# Mutating a minibinder against ClpB

Our target was the Clp R domain of the chaperone protein ClpB from Propionibacterium freudenreichii subsp. shermanii.

Target sequence: TEKLTTMSRDAVTAAVRLALTKGNPTAEPVHLLHAMLMVPESSVAPLLKAVGADAARVDGAASAAIDKLPSSSGSSVAQPQLSGALARVLADAETRADKLGDQFVSTEHLLIALAEVDSDAKNILASNGVTTAALEKAFNDSRGD

Starting minibinder sequence: SEEDEEERFIAFLNRLFRLFVRALAGEGGGSEEADEELFELFLEMIRALAKFPRRRQEEAERQ

Predicted complex (target, then binder):
């Protein structure tokens, strides 16, 4: 059984809460990318650094993308739906953990899935030099110890 | 069709997601235990989605 680590659960919960708070009609991969960078002690920032990316720059782009999403204004609050892209990110991360024999879906699996599944998050990561292949290599290297 | 099955599964998954969103917004009315069980069910359905076969490709390969 592939369960999420505590950090991964916190990141997913934070992403959903962000979409809700922002009044966005859907929870998108960019919400997860931003939330993961905000979860304390996650492995996301170290993994981004390992592939030569600036985590603050990635987060700034994610935040800007979120600001461009449709949002509710006034006194009404939109209840977000799950975007197809975010669902596929979560499923891809599960598949990655399973294929590697990992018991838990970690924030590293989520980050690699964000780099793989088509979305604005993938484009942001790619623009910062963060590709699936680079992350996979860095992740595999870090586990070797 | 397989496309219809996947769409129905995604719609069901989205319904579970919306129940989770209601719980986060304080509208679920459940206990913390019930909210955790709902989150676990949502994640279980995500795992099922991950194992959902790429039926279109599998059927083409069988033909």

All the structures and binding effects here were computed rather than measured, so they may be mistaken.

## 1. R22Y

We began with R22Y, in the binder's first helix, which ranked about level with the starting design, our initial baseline. Neither sequence could be placed reliably on the target, so we had no contacts to compare. The baseline stayed.

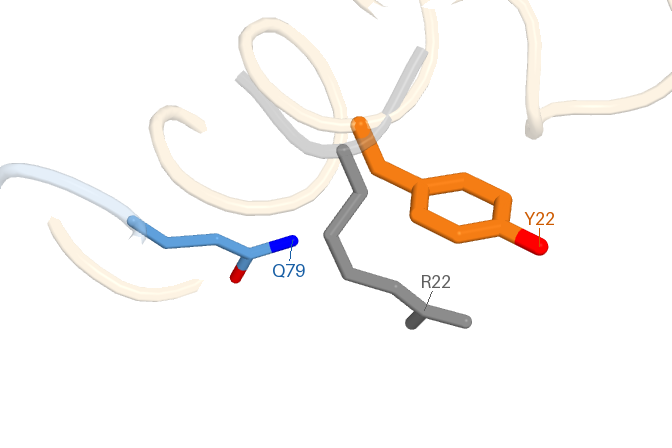
R22Y beside target Q79, with the old side chain in gray, the new one in orange and the target in blue. Each close-up shows one of several predicted models, with close polar atoms joined by dashes; only those that persist from model to model count as bonds in the text.

## 2. R22A

At the same position, R22A left the prediction essentially unchanged. The alanine grazed target Q79, but a methyl group offers little surface to bury, and the mutation was not kept.

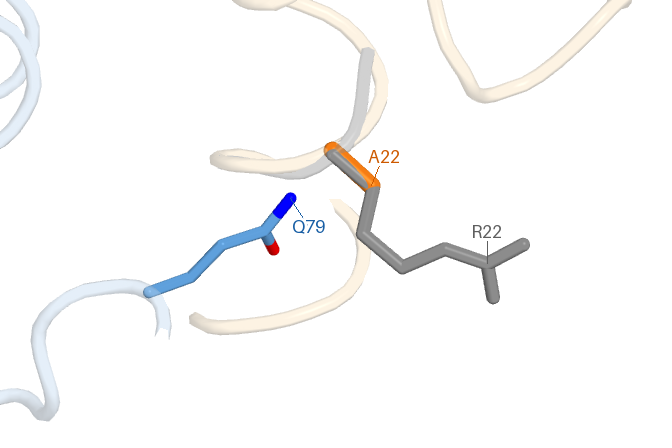
R22A, shown with target Q79.

## 3. L43G

Over in the second helix, L43G made no appreciable difference to the ranking. Glycine removed the side chain altogether, and the binder still lacked a well-defined place on the target. The starting design remained the baseline.

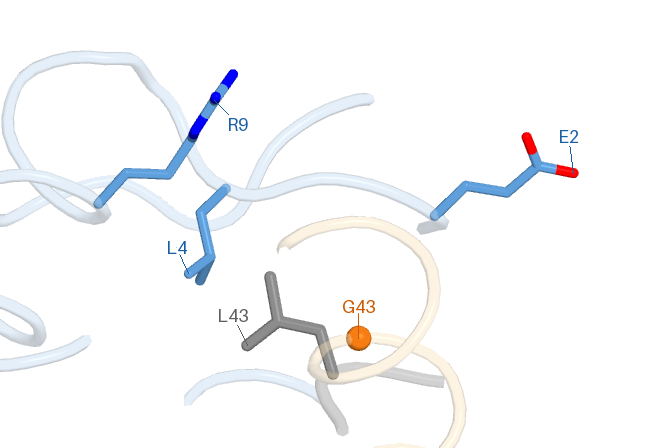
L43G with target E2, L4 and R9.

## 4. F17I/E27Y/F39R/L49A

The mutant F17I/E27Y/F39R/L49A came out behind in the prediction and was dropped. It shrank two hydrophobic side chains on the helices, replaced another with a charge and put tyrosine in the connecting loop. Losing nonpolar helix surface may have hurt, but without a dependable model of either complex, contacts could not explain the result.

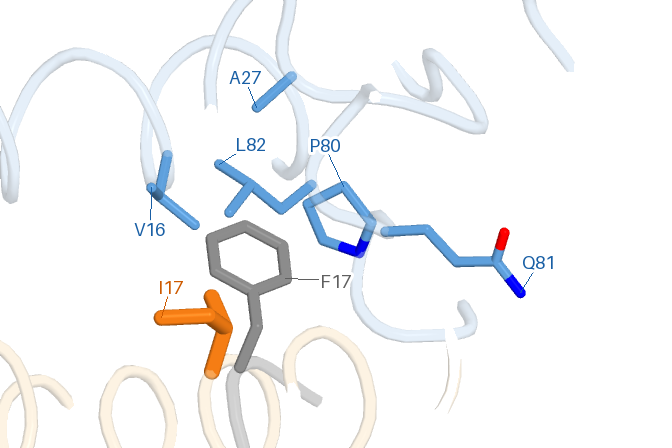
F17I with target V16, A27, P80, Q81 and L82.

## 5. L43W

L43W was predicted to stabilize the complex by a large margin, and it became the baseline. With leucine, the binder's placement had been uncertain. Now the tryptophan, on the second helix, nestled against target L4, L90 and V105 and hydrogen-bonded to target E94.

Why tryptophan? Its broad ring can cover a hydrophobic patch while its NH donates a hydrogen bond to a neighboring carboxylate. Neither leucine nor glycine offered that combination, which plausibly anchored the binder.

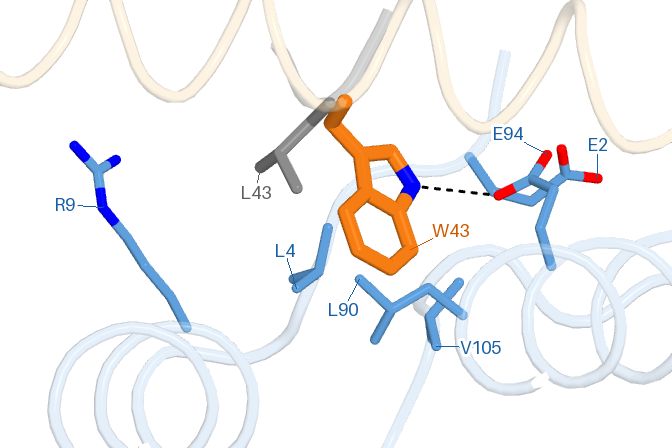
L43W among target L4, L90, E94 and V105.

## 6. E6D/F17Y/L49V/R56E

Next came E6D/F17Y/L49V/R56E, a large predicted loss that we left behind. In the baseline, binder E6 formed a salt bridge with target R88, and binder F17 lay against target V16, P80, Q81 and L82. On the binder's second helix, L49 rested on target A87 and A91, while R56 had no lasting partner.

The mutant could no longer be positioned with confidence. A hydroxyl at position 17 or a shorter side chain at 49 could have spoiled the packing, but no mutation was tested alone.

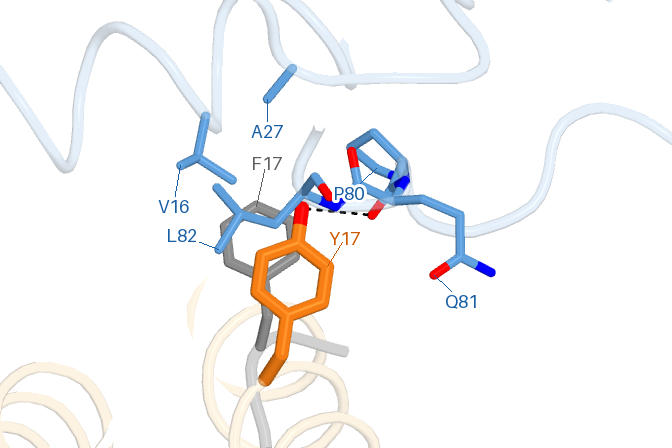
F17Y with target V16, A27, P80, Q81 and L82.

## 7. R54D

R54D, late in the second helix, ranked about the same as the baseline and was not adopted. The arginine had sat near target K99, another positive charge, whereas the aspartate made no consistent contact. Elsewhere, binder L24 gained a backbone hydrogen bond to target R17. Removing an apparent repulsion thus brought no evident benefit.

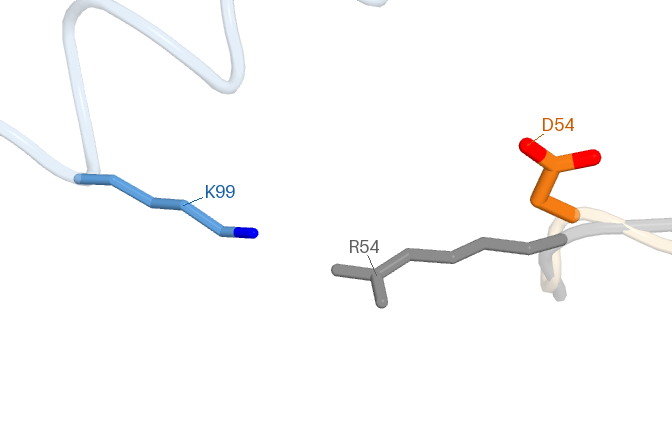
R54D, shown with target K99.

## 8. E6Y

The calculation favored E6Y, early in the first helix, and this mutant became the baseline. The glutamate's salt bridge to target R88 disappeared, and the tyrosine found no regular partner. Binder L24 picked up a backbone hydrogen bond to target R17, while binder N14 lost its bond to the backbone of target L82. These contacts did not readily explain the gain, though they suggested that the salt bridge was dispensable.

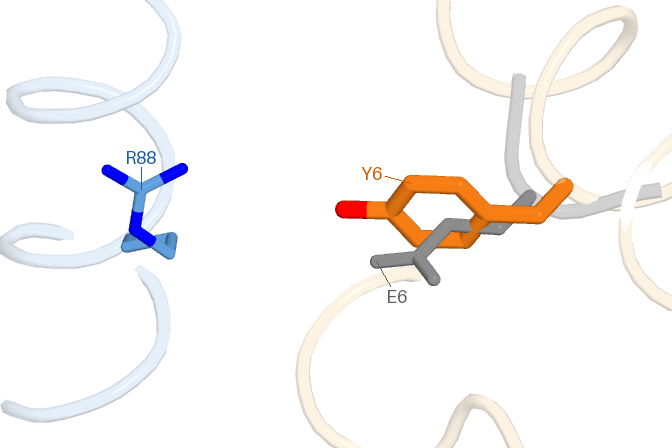
E6Y, shown with target R88.

## 9. R22A

On this baseline, R22A was neutral in the prediction. Arginine and alanine each only brushed target Q79, which suggested that binder position 22 lay at the rim of the interface. The arginine stayed.

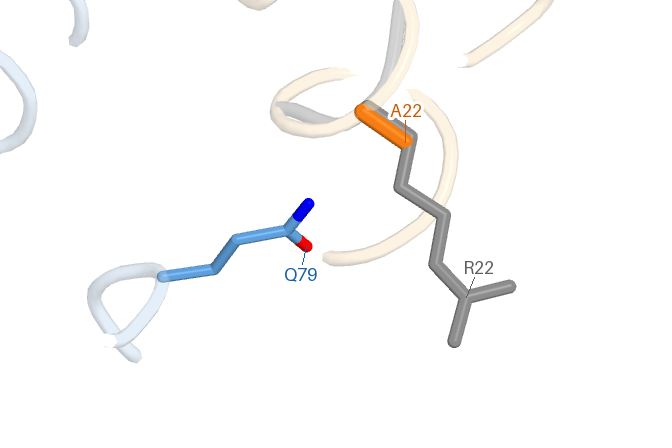
R22A beside target Q79.

## 10. A25Q

A25Q, near the end of the first helix, came out roughly even with the baseline. The alanine had just reached target L20. The longer glutamine packed against target L20 and Q79 and hydrogen-bonded to the latter, and binder R22 also settled against that glutamine of the target. However, binder L24 lost its backbone bond to target R17. The added contacts yielded no net advantage, and the mutation was set aside.

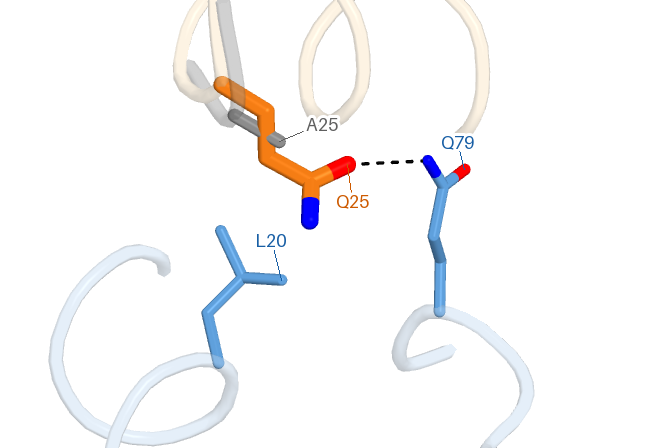
A25Q with target L20 and Q79.

## 11. Y6E/D35Q/E40D/P53S

Y6E/D35Q/E40D/P53S came out ahead in the prediction and was carried forward, undoing E6Y. On the binder's second helix, D40 formed a salt bridge with target R9, where E40 had had no stable partner. Binder Q35, unlike the earlier aspartate, skimmed target R9 and R17. The restored binder E6 only grazed target R88, and position 53 made no sustained contact as proline or serine.

Elsewhere in the binder, E36 gained a backbone hydrogen bond to target R9, R54 paired with target D98, and N14 recovered its bond to target L82, although L24 lost its bond to target R17. Better engagement of target R9 was a reasonable explanation, but no single mutation could take the credit.

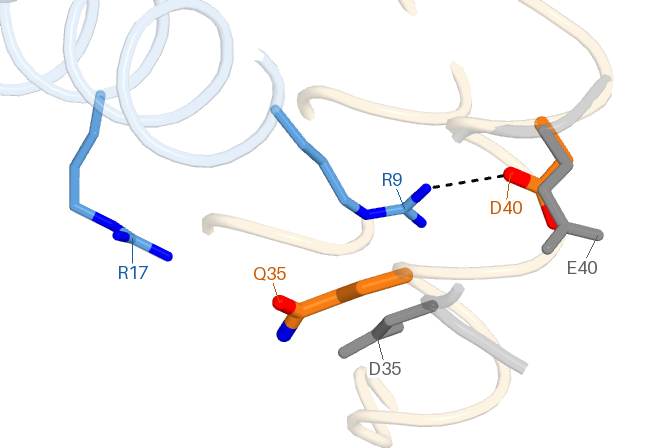
E40D and D35Q with target R9 and R17.

## 12. L13V/F17Y/D40E/A50M

L13V/F17Y/D40E/A50M ranked far lower and was discarded. In the baseline binder, L13 leaned on target L82, F17 on target V16, Q81 and L82, and A50 on target A91 and E94, while D40 paired with target R9. Afterward, no reliable binding arrangement remained.

F17Y had now appeared in two heavy losses, both times in company. Crowding by methionine, valine's weaker preference for helices or a disturbed salt bridge could also have contributed.

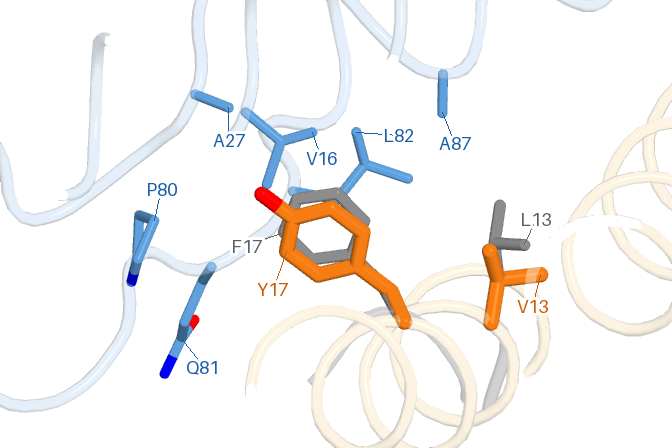
F17Y and L13V with target V16, Q81, L82 and A87.

## 13. E6A/E36D/F42Y/E44R

E6A/E36D/F42Y/E44R was strongly disfavored by the calculation, so the baseline held. Binder positions 6 and 44 lost their glancing contacts with target R88 and T1, respectively. Binder D36 kept the backbone bond to target R9 and even added a salt bridge, and binder Y42 lay against target L82 and L90 as the phenylalanine had.

But binder W43 lost its hydrogen bond to target E94. Perhaps a hydroxyl among those leucines shifted the neighboring tryptophan, although the combined mutations left the cause open.

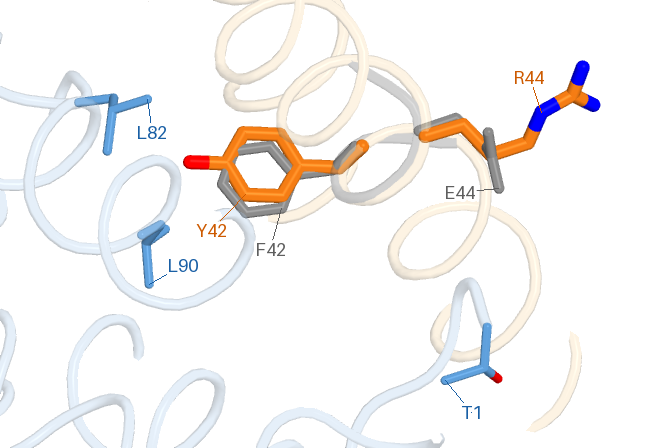
F42Y and E44R with target T1, L82 and L90.

## 14. S31A

In the binder's loop, S31A produced neither a predicted gain nor a loss. Neither side chain engaged the target consistently, and although binder R22 came to rest on target Q79, the mutation was not retained.

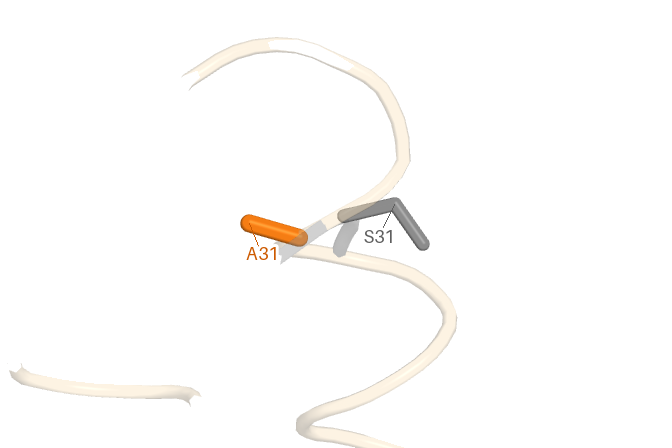
S31A, with no target residue near enough to be drawn.

## 15. F39Y

F39Y was predicted to destabilize the complex severely and was rejected. From the second helix, the phenylalanine had contacted target L4, R9 and V12, and the tyrosine let go of V12. The effects spread: binder L13 and F20 lost their packing on target L82 and T13, respectively, and binder E36 lost its backbone bond to target R9.

Here we could trace the loss to one added hydroxyl. Burying a polar group without a partner is costly, and this site probably lacked either the room or the partner.

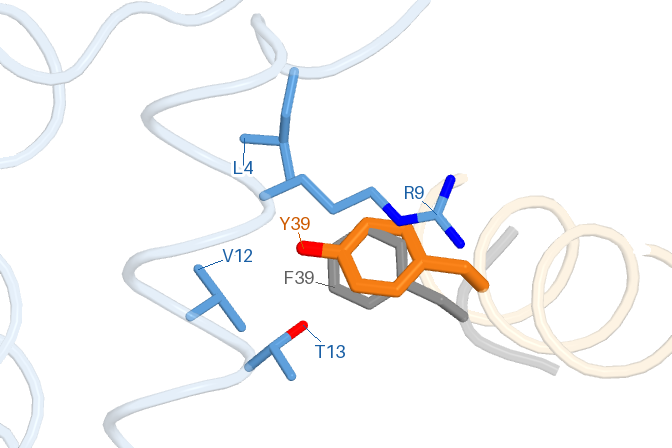
F39Y among target L4, R9, V12 and T13.

## 16. A25Q

A25Q, tried on the current baseline, left the ranking about where it was. Where alanine had lightly touched target L20 and Q79, glutamine packed on the first and hydrogen-bonded to the second. Binder L24 also gained packing on target R17. An exposed hydrogen bond competes with water, which may be why A25Q gained nothing either time. The alanine stayed.

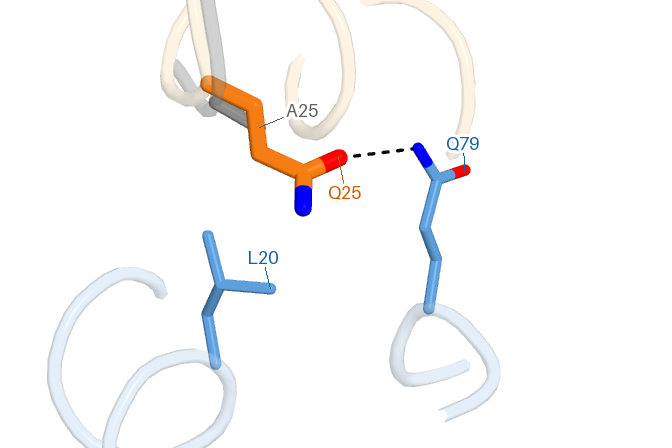
A25Q beside target L20 and Q79.

## 17. R18L

With R18L, in the first helix, the prediction was close to a tie, and the baseline stood. The arginine's hydrogen bond to the backbone of target Q79 gave way to leucine packing on that residue. Binder N14 lost its bond to target L82, and binder R47 moved against the like-charged target K3. These changes may have roughly canceled.

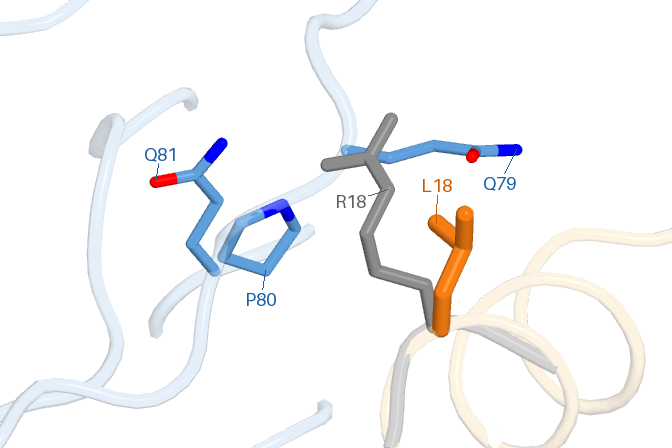
R18L with target Q79, P80 and Q81.

## 18. L13A

L13A ranked higher and became the baseline. The leucine had pressed on target L82, which the alanine scarcely reached. Yet its neighbors on the first helix gained: binder I10 packed against target G84 and A87, and binder N14 hydrogen-bonded to target Q81. A small, helix-friendly residue may have let the helix seat more closely. Valine, also smaller but branched, had appeared only alongside other mutations and gave no clean comparison.

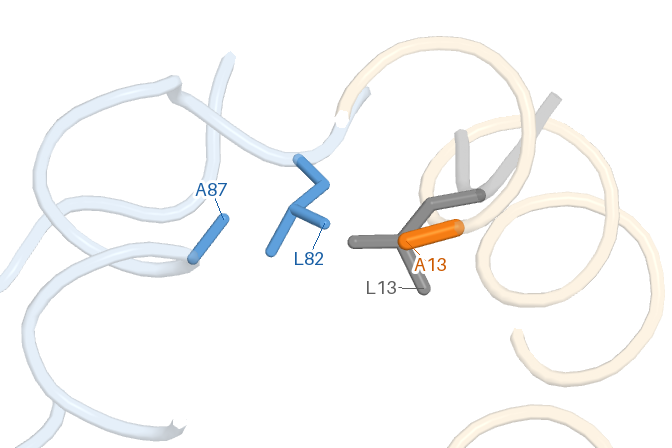
L13A with target L82 and A87.

## What the predictions favored

That mutant was the best overall. It carried L13A/D35Q/E40D/L43W/P53S, ranked far above the start and had a confidently predicted interface.

Final sequence: SEEDEEERFIAFANRLFRLFVRALAGEGGGSEEAQEELFDLFWEMIRALAKFSRRRQEEAERQ

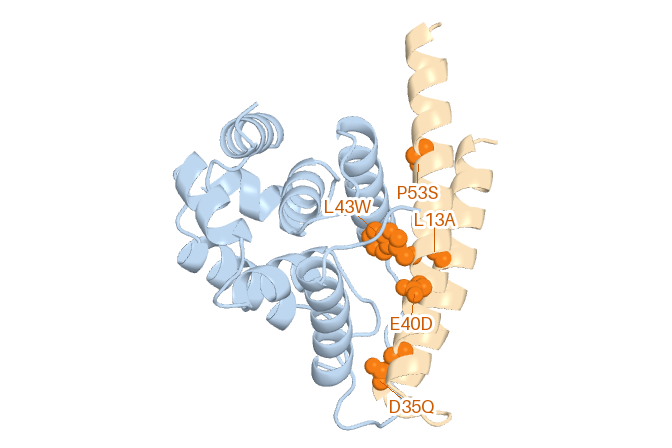
The final complex, with the target in pale blue, the binder in pale orange and side chains that differ from the start as orange spheres.

So what did this target want? Above all, the predictions favored tryptophan at binder position 43, covering target L4 and L90 while bonding to target E94, and phenylalanine at binder position 39, against target L4, R9 and V12. Binder F42, I46, L49 and A50 extended that nonpolar face across target L82, A87, L90 and A91. On the first helix, binder F17, F20 and L24 gathered around target V16. These supporting roles rested on modelled contacts, since none was tested alone.

Around that core, the calculation preferred alanine to leucine at binder position 13. The best design also paired binder N14 with target Q81 and L82, binder D40 with target R9, and binder R54 with target D98, though their individual worth remained unproven.

The clearest thing to avoid was tyrosine at binder position 39, with tyrosines at 17 and 42 under weaker suspicion. The mutations tried at binder positions 18, 22, 25 and 31 made little difference, even when they added contacts. What the predictions favored was a closely fitted hydrophobic core, with polar groups placed where they could find a partner.